# Designing an antibody against a helix, loop and strand of BolA

How can one antibody surface cover exposed nonpolar side chains while satisfying the polar groups beside them? That is the problem posed by this site on the transcriptional regulator BolA from an unclassified Ferrovum, where a helix runs through a short loop into a strand. Every structure here is computed, and every verdict on binding comes from a prediction rather than a measurement.

Target sequence: MINNNDLIHQMETRLALLQPRSLTIRDDTKHHEGHHESKGAGHFKLTIDCDQFKGKDTLTCHRLIYNALGDLFPNSIHALRINILNR

Starting antibody Fv: VH: QVQLQESGPGLVKPSETLSVTCTVSGGSALDPGYLYGWIRQPPGKGLEWIGSINLLEVTNYNPSLKSRVTISVDTSKNQFSLKLSSVTAADTAVYYCARMQLVFYYGGPTRILRIIDHWGQGTLVTVSS VL: DIQMTQSPSTLSASVGDSVTITCRASQSIGSGLAWYQQKPGKAPKLLIYKASTLQSGVPSRFSGSGSGTEFTLTISSLQPDDFATYYCQQTYTNTNTFGQGTKLEIK

Numbering is sequential along each chain. Antibody residues are marked heavy or light, and all others belong to the target.

At the start, heavy F104 lies against E12 and A16 on the helix, and heavy Y106 hydrogen-bonds to E12. Heavy N54 and heavy L56 meet L17, while heavy L35 and heavy V58 meet Q19 in the loop. Heavy I112 spans A16 and P20, and heavy T110 pairs with the strand at L23. Each step modifies the working design, the best so far, and only improvements are carried forward.

## The helix end and the light-chain margin

Versus the working design, heavy N54H is predicted to bind far worse. The asparagine in CDR-H2 hydrogen-bonds to the backbone of L17. With histidine, the complex cannot be placed reliably, so the new contacts are unknown. A bulkier ring may be unable to reproduce the amide's geometry.

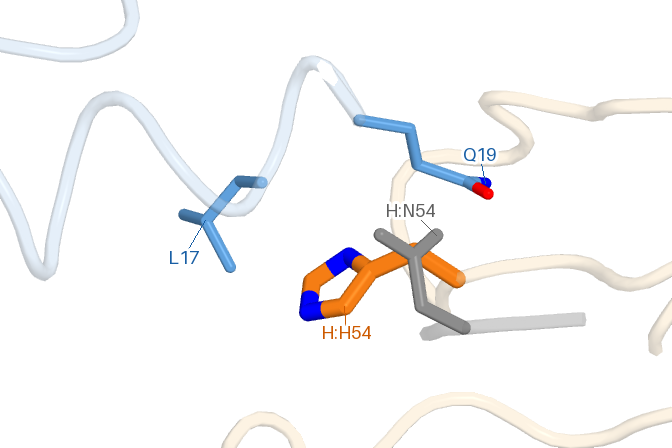
Heavy N54H beside target L17 and Q19, with the old side chain gray, the new one orange and the target residues blue. Each close-up shows one of several predicted models, with close polar atoms joined by dashes; the text counts only contacts that most of the models share.

For light Y92F, the model reports improved binding. The change removes a hydroxyl in CDR-L3, but neither ring holds a lasting contact with the target, so the contacts do not explain the gain. Light F92 joins the working design.

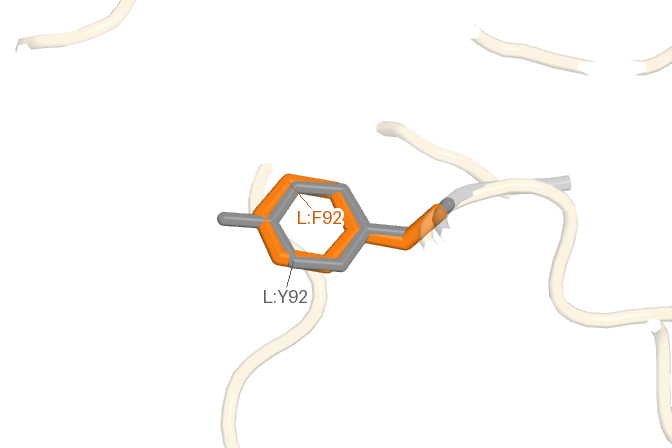
Light Y92F, with no target residue near enough to draw.

## The strand and the helix face

With heavy P109L, predicted binding deteriorates. The CDR-H3 proline grazes S22, L23 and T24, whereas leucine settles against S22 alone. Proline restricts the backbone, and its effect on loop shape may be worth more than a firmer side-chain contact.

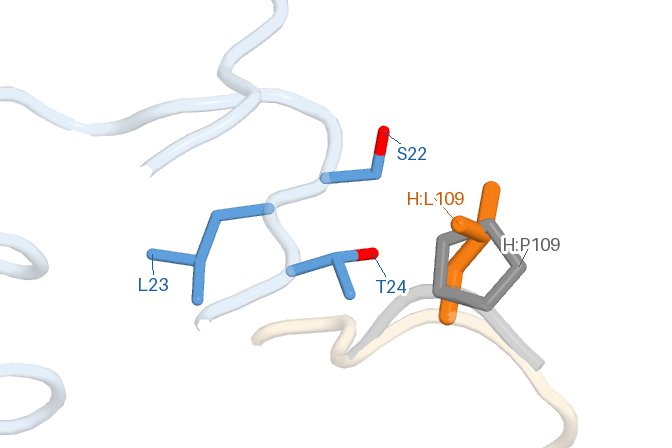
Heavy P109L beside target S22, L23 and T24.

Upon heavy P32G + L56I + R114L, the complex is expected to form much less readily. Glycine skims L17 as proline does, and isoleucine keeps leucine's contact with it. Heavy position 114 loses its faint contact with Q19 and P20, while heavy R111 gains a hydrogen bond to the backbone of R21. These modest differences leave the large loss unexplained, and no single change can be blamed.

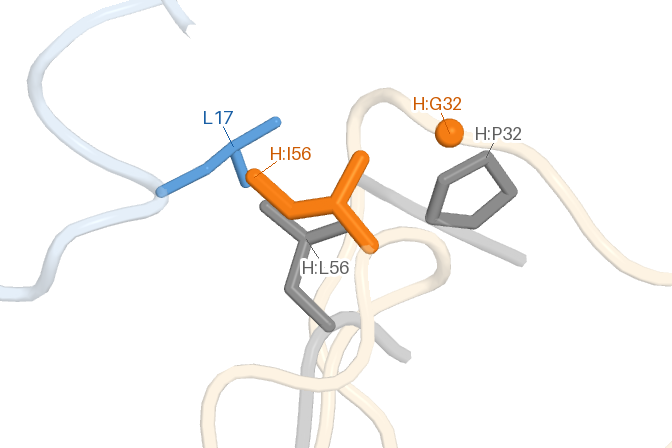
Heavy L56I and heavy P32G around target L17.

Compared with the working design, heavy P32I is predicted to bind better. Where the CDR-H1 proline only brushes L17, isoleucine rests against it. Covering an exposed leucine with another hydrocarbon side chain shields both from water, which plausibly supplies the gain. Heavy I32 is kept.

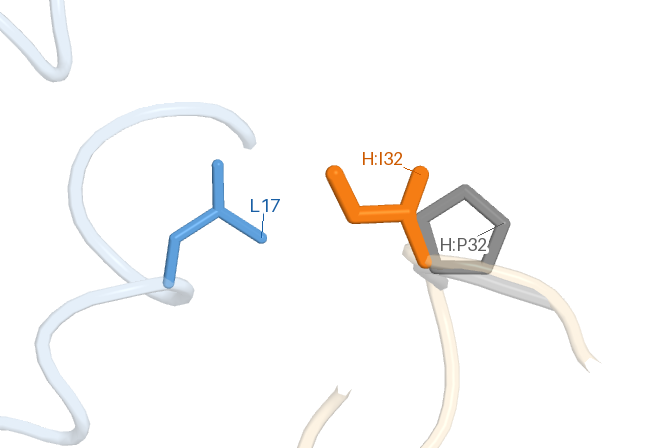
Heavy P32I beside target L17.

The model's verdict on heavy I112V is impaired binding. Isoleucine bridges A16 and P20, but valine, one carbon smaller, retains only A16. This nonpolar patch seems to need the longer reach.

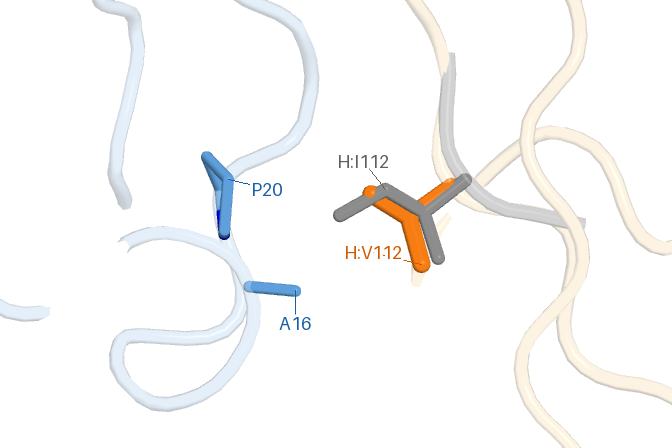
Heavy I112V beside target A16 and P20.

With heavy F104L, computed binding weakens. Phenylalanine covers E12, T13 and A16, while leucine contacts H9 and E12. Heavy T110 gains a hydrogen bond to E12, without making up the difference. A broad, flat ring probably covers this stretch of helix better than a branched chain.

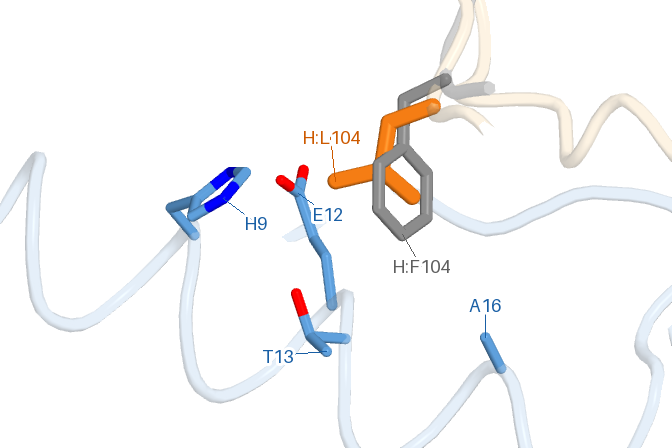
Heavy F104L with target H9, E12, T13 and A16.

Upon heavy P109E, the complex is predicted to form less readily. Like leucine, glutamate trades a light touch along S22, L23 and T24 for closer contact with S22. When charged and nonpolar replacements both lose, the missing proline is the likelier cause.

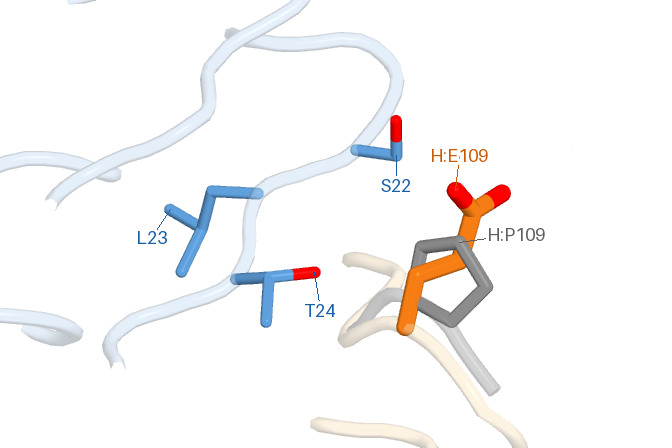
Heavy P109E beside target S22, L23 and T24.

Versus the working design, heavy T110V + heavy R111H + light N96S is predicted to bind better. Valine keeps threonine's contact with L23, including the backbone-to-backbone hydrogen bond, which needs no side-chain hydroxyl. Histidine lies against S22 as arginine does, and light position 96 has no stable target contact either way. A less polar neighbor may suit L23, but the contacts are unchanged and cannot apportion the credit. All three changes are carried forward.

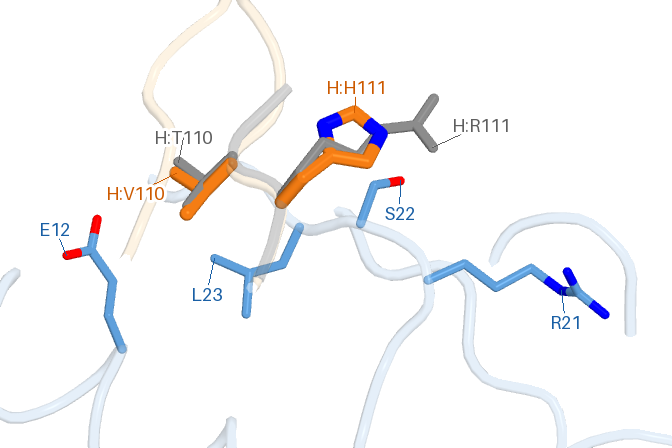
Heavy T110V and heavy R111H with target E12, R21, S22 and L23.

## The connecting loop and its flanks

For heavy V58T, the model reports severely impaired binding. The backbone hydrogen bond to Q19 survives, as does packing against that residue, but contact with Q52 disappears. Threonine has nearly valine's shape, with a hydroxyl replacing a methyl, so this position appears to need a nonpolar surface even between glutamines.

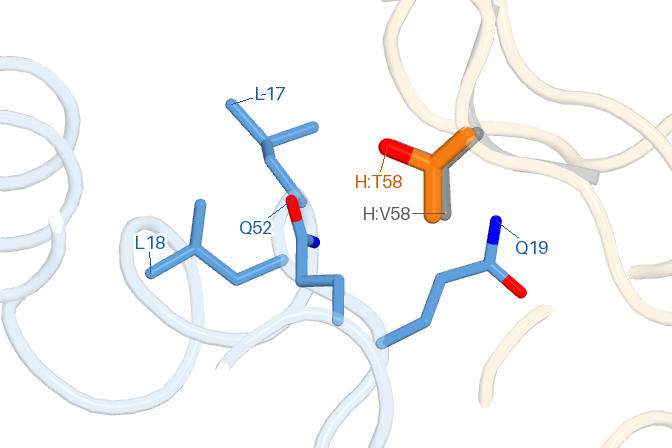
Heavy V58T with target L17, L18, Q19 and Q52.

With heavy A29I + P109A + H111R, predicted binding deteriorates. Heavy position 29 stays out of steady contact, alanine grazes the same strand residues as proline, and arginine still meets S22. Elsewhere, heavy I32 gains T13 and R14, heavy L55 gains L17, and heavy L35 loses Q19. Added contacts need not mean improvement, and the cause of this loss is not isolated.

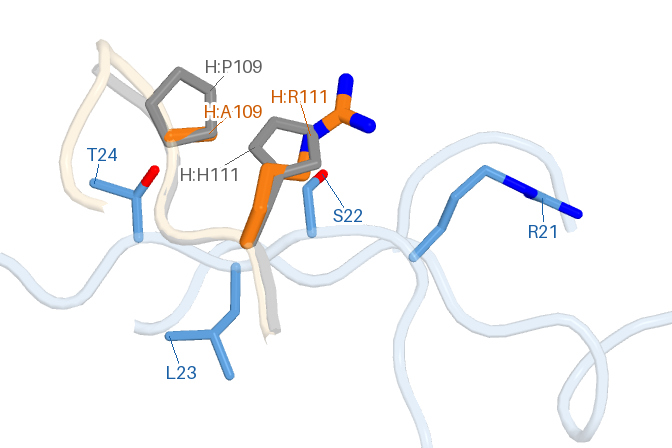
Heavy H111R and heavy P109A with target R21, S22, L23 and T24.

Upon heavy Y36W + heavy H111R + light G30Y, the complex is expected to form less readily. Neither heavy position 36 nor light position 30 engages the target before or after, and heavy position 111 keeps S22. This step and the previous one both restore arginine, which suggests a preference for histidine, although other changes accompany it each time.

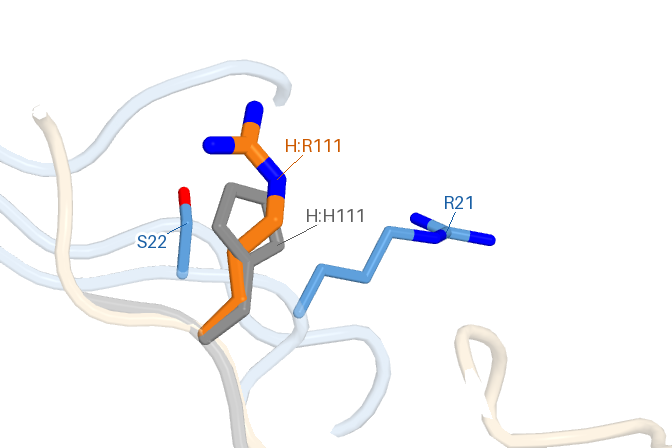
Heavy H111R beside target R21 and S22.

Tried again on the present working design, heavy I112V is predicted to bind far worse. Valine now only skims A16 and P20, both of which isoleucine contacts firmly. Reach again seems to matter, and the cost of a change can depend on the sequence around it.

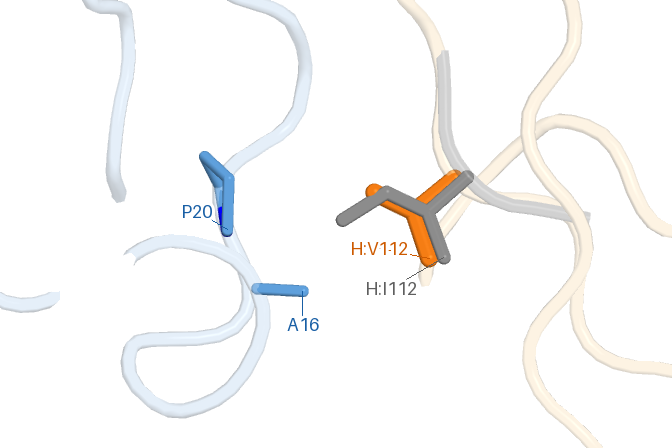
Heavy I112V with target A16 and P20.

The model's verdict on heavy L56F + heavy F104H + light N94L is greatly impaired binding. The antibody shifts on the target. Heavy F56 extends beyond L17 to L18, L64, N67 and A68. Heavy H104 gives up T13 and A16, lying against H9 and hydrogen-bonding to E12. Light L94 touches Q19 but cannot make the asparagine's hydrogen bond to its backbone.

In the new arrangement, heavy L102 meets L17, heavy Y106 meets H9 and heavy I112 meets T13. However, heavy I32 leaves L17, heavy L35 leaves Q19, and heavy V58 loses its backbone hydrogen bond to Q19. Disrupting the network around Q19 may outweigh the new packing, though no one change can be held responsible.

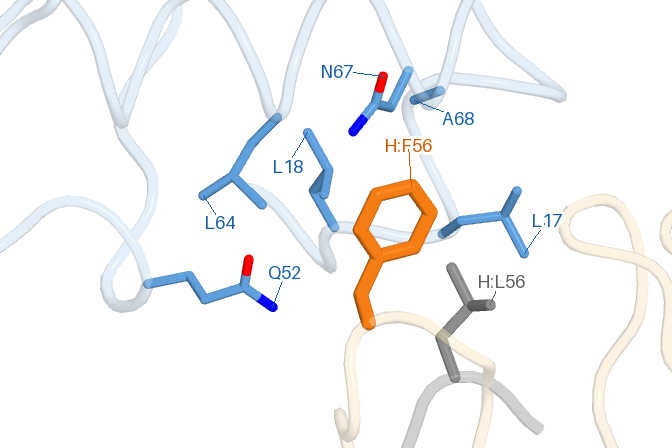
Heavy L56F with target L17, L18, Q52, L64, N67 and A68.

## The rim of the interface

With light T95P, computed binding declines. Neither residue has a steady target contact, yet neighboring light N94 loses its hydrogen bond to the Q19 backbone, and heavy I32 loses L17. Proline may reshape CDR-L3 enough to disturb how the antibody sits.

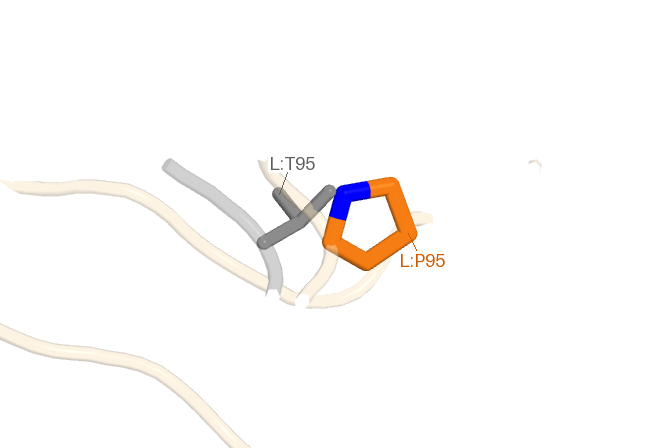
Light T95P, with no target residue near enough to draw.

Upon heavy G108E, the complex is predicted to form less readily. Glycine makes no lasting contact, and glutamate just reaches T24. Heavy Y106 gains contact with H9, heavy P109 settles against S22, and heavy R114 hydrogen-bonds to the backbone of P20. These gains do not explain the loss, which may reflect a need for glycine's backbone freedom.

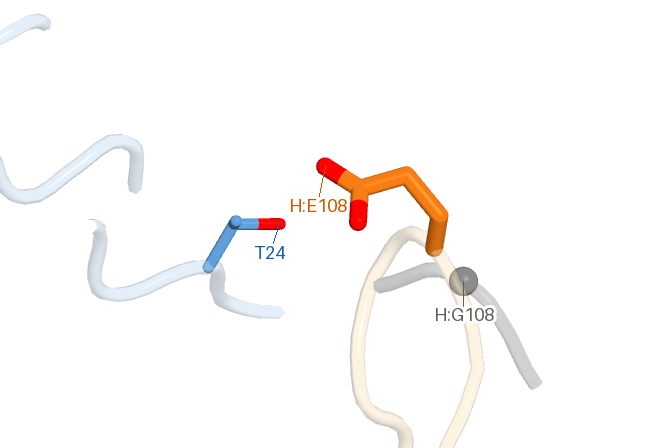
Heavy G108E beside target T24.

Versus the working design, heavy G33H is predicted to bind about equally well. Histidine brushes T13, where glycine has no steady contact, and so faint a touch apparently adds little. The glycine stays.

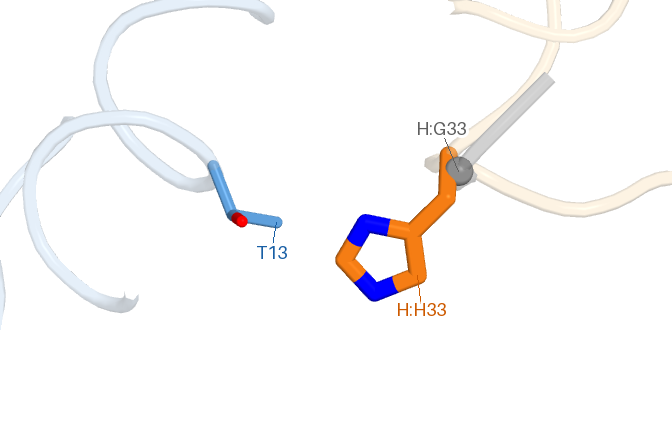
Heavy G33H beside target T13.

## The whole interface

The best design carries heavy P32I + T110V + R111H and light Y92F + N96S. It is predicted to bind far better than the start, and its interface is modelled with confidence.

Final antibody Fv: VH: QVQLQESGPGLVKPSETLSVTCTVSGGSALDIGYLYGWIRQPPGKGLEWIGSINLLEVTNYNPSLKSRVTISVDTSKNQFSLKLSSVTAADTAVYYCARMQLVFYYGGPVHILRIIDHWGQGTLVTVSS VL: DIQMTQSPSTLSASVGDSVTITCRASQSIGSGLAWYQQKPGKAPKLLIYKASTLQSGVPSRFSGSGSGTEFTLTISSLQPDDFATYYCQQTFTNTSTFGQGTKLEIK

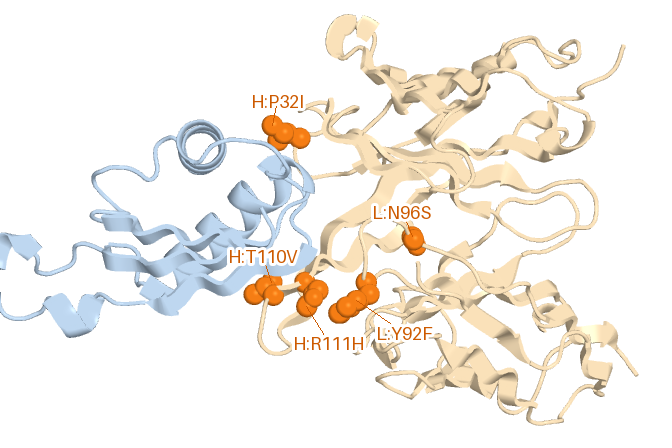
The whole final complex, with the target pale blue, the antibody pale orange and the side chains that differ from the start as orange spheres.

Along the helix and loop, the predictions favor well-fitted nonpolar side chains: heavy I32 alongside heavy L56 on L17, aromatic heavy F104 across E12, T13 and A16, heavy I112 bridging A16 and P20, and heavy V58 against Q19 and Q52.

Hydrogen bonds surround this packing. The favored design keeps small amides at heavy N54 and light N94 for the backbones of L17 and Q19. Heavy N60 and the backbone of heavy V58 also bond to Q19, and heavy Y106 bonds to H9 and E12. At the strand, it pairs the backbone of heavy V110 with L23 and sets heavy H111 against S22, although those side chains win only as part of a group.

The predictions argue against shortening heavy I112, making heavy V58 polar, swapping heavy F104 for leucine or putting histidine at heavy position 54. They also favor keeping heavy G108 and heavy P109 and avoiding proline at light position 95, probably because residues that scarcely meet the target can position the ones that do.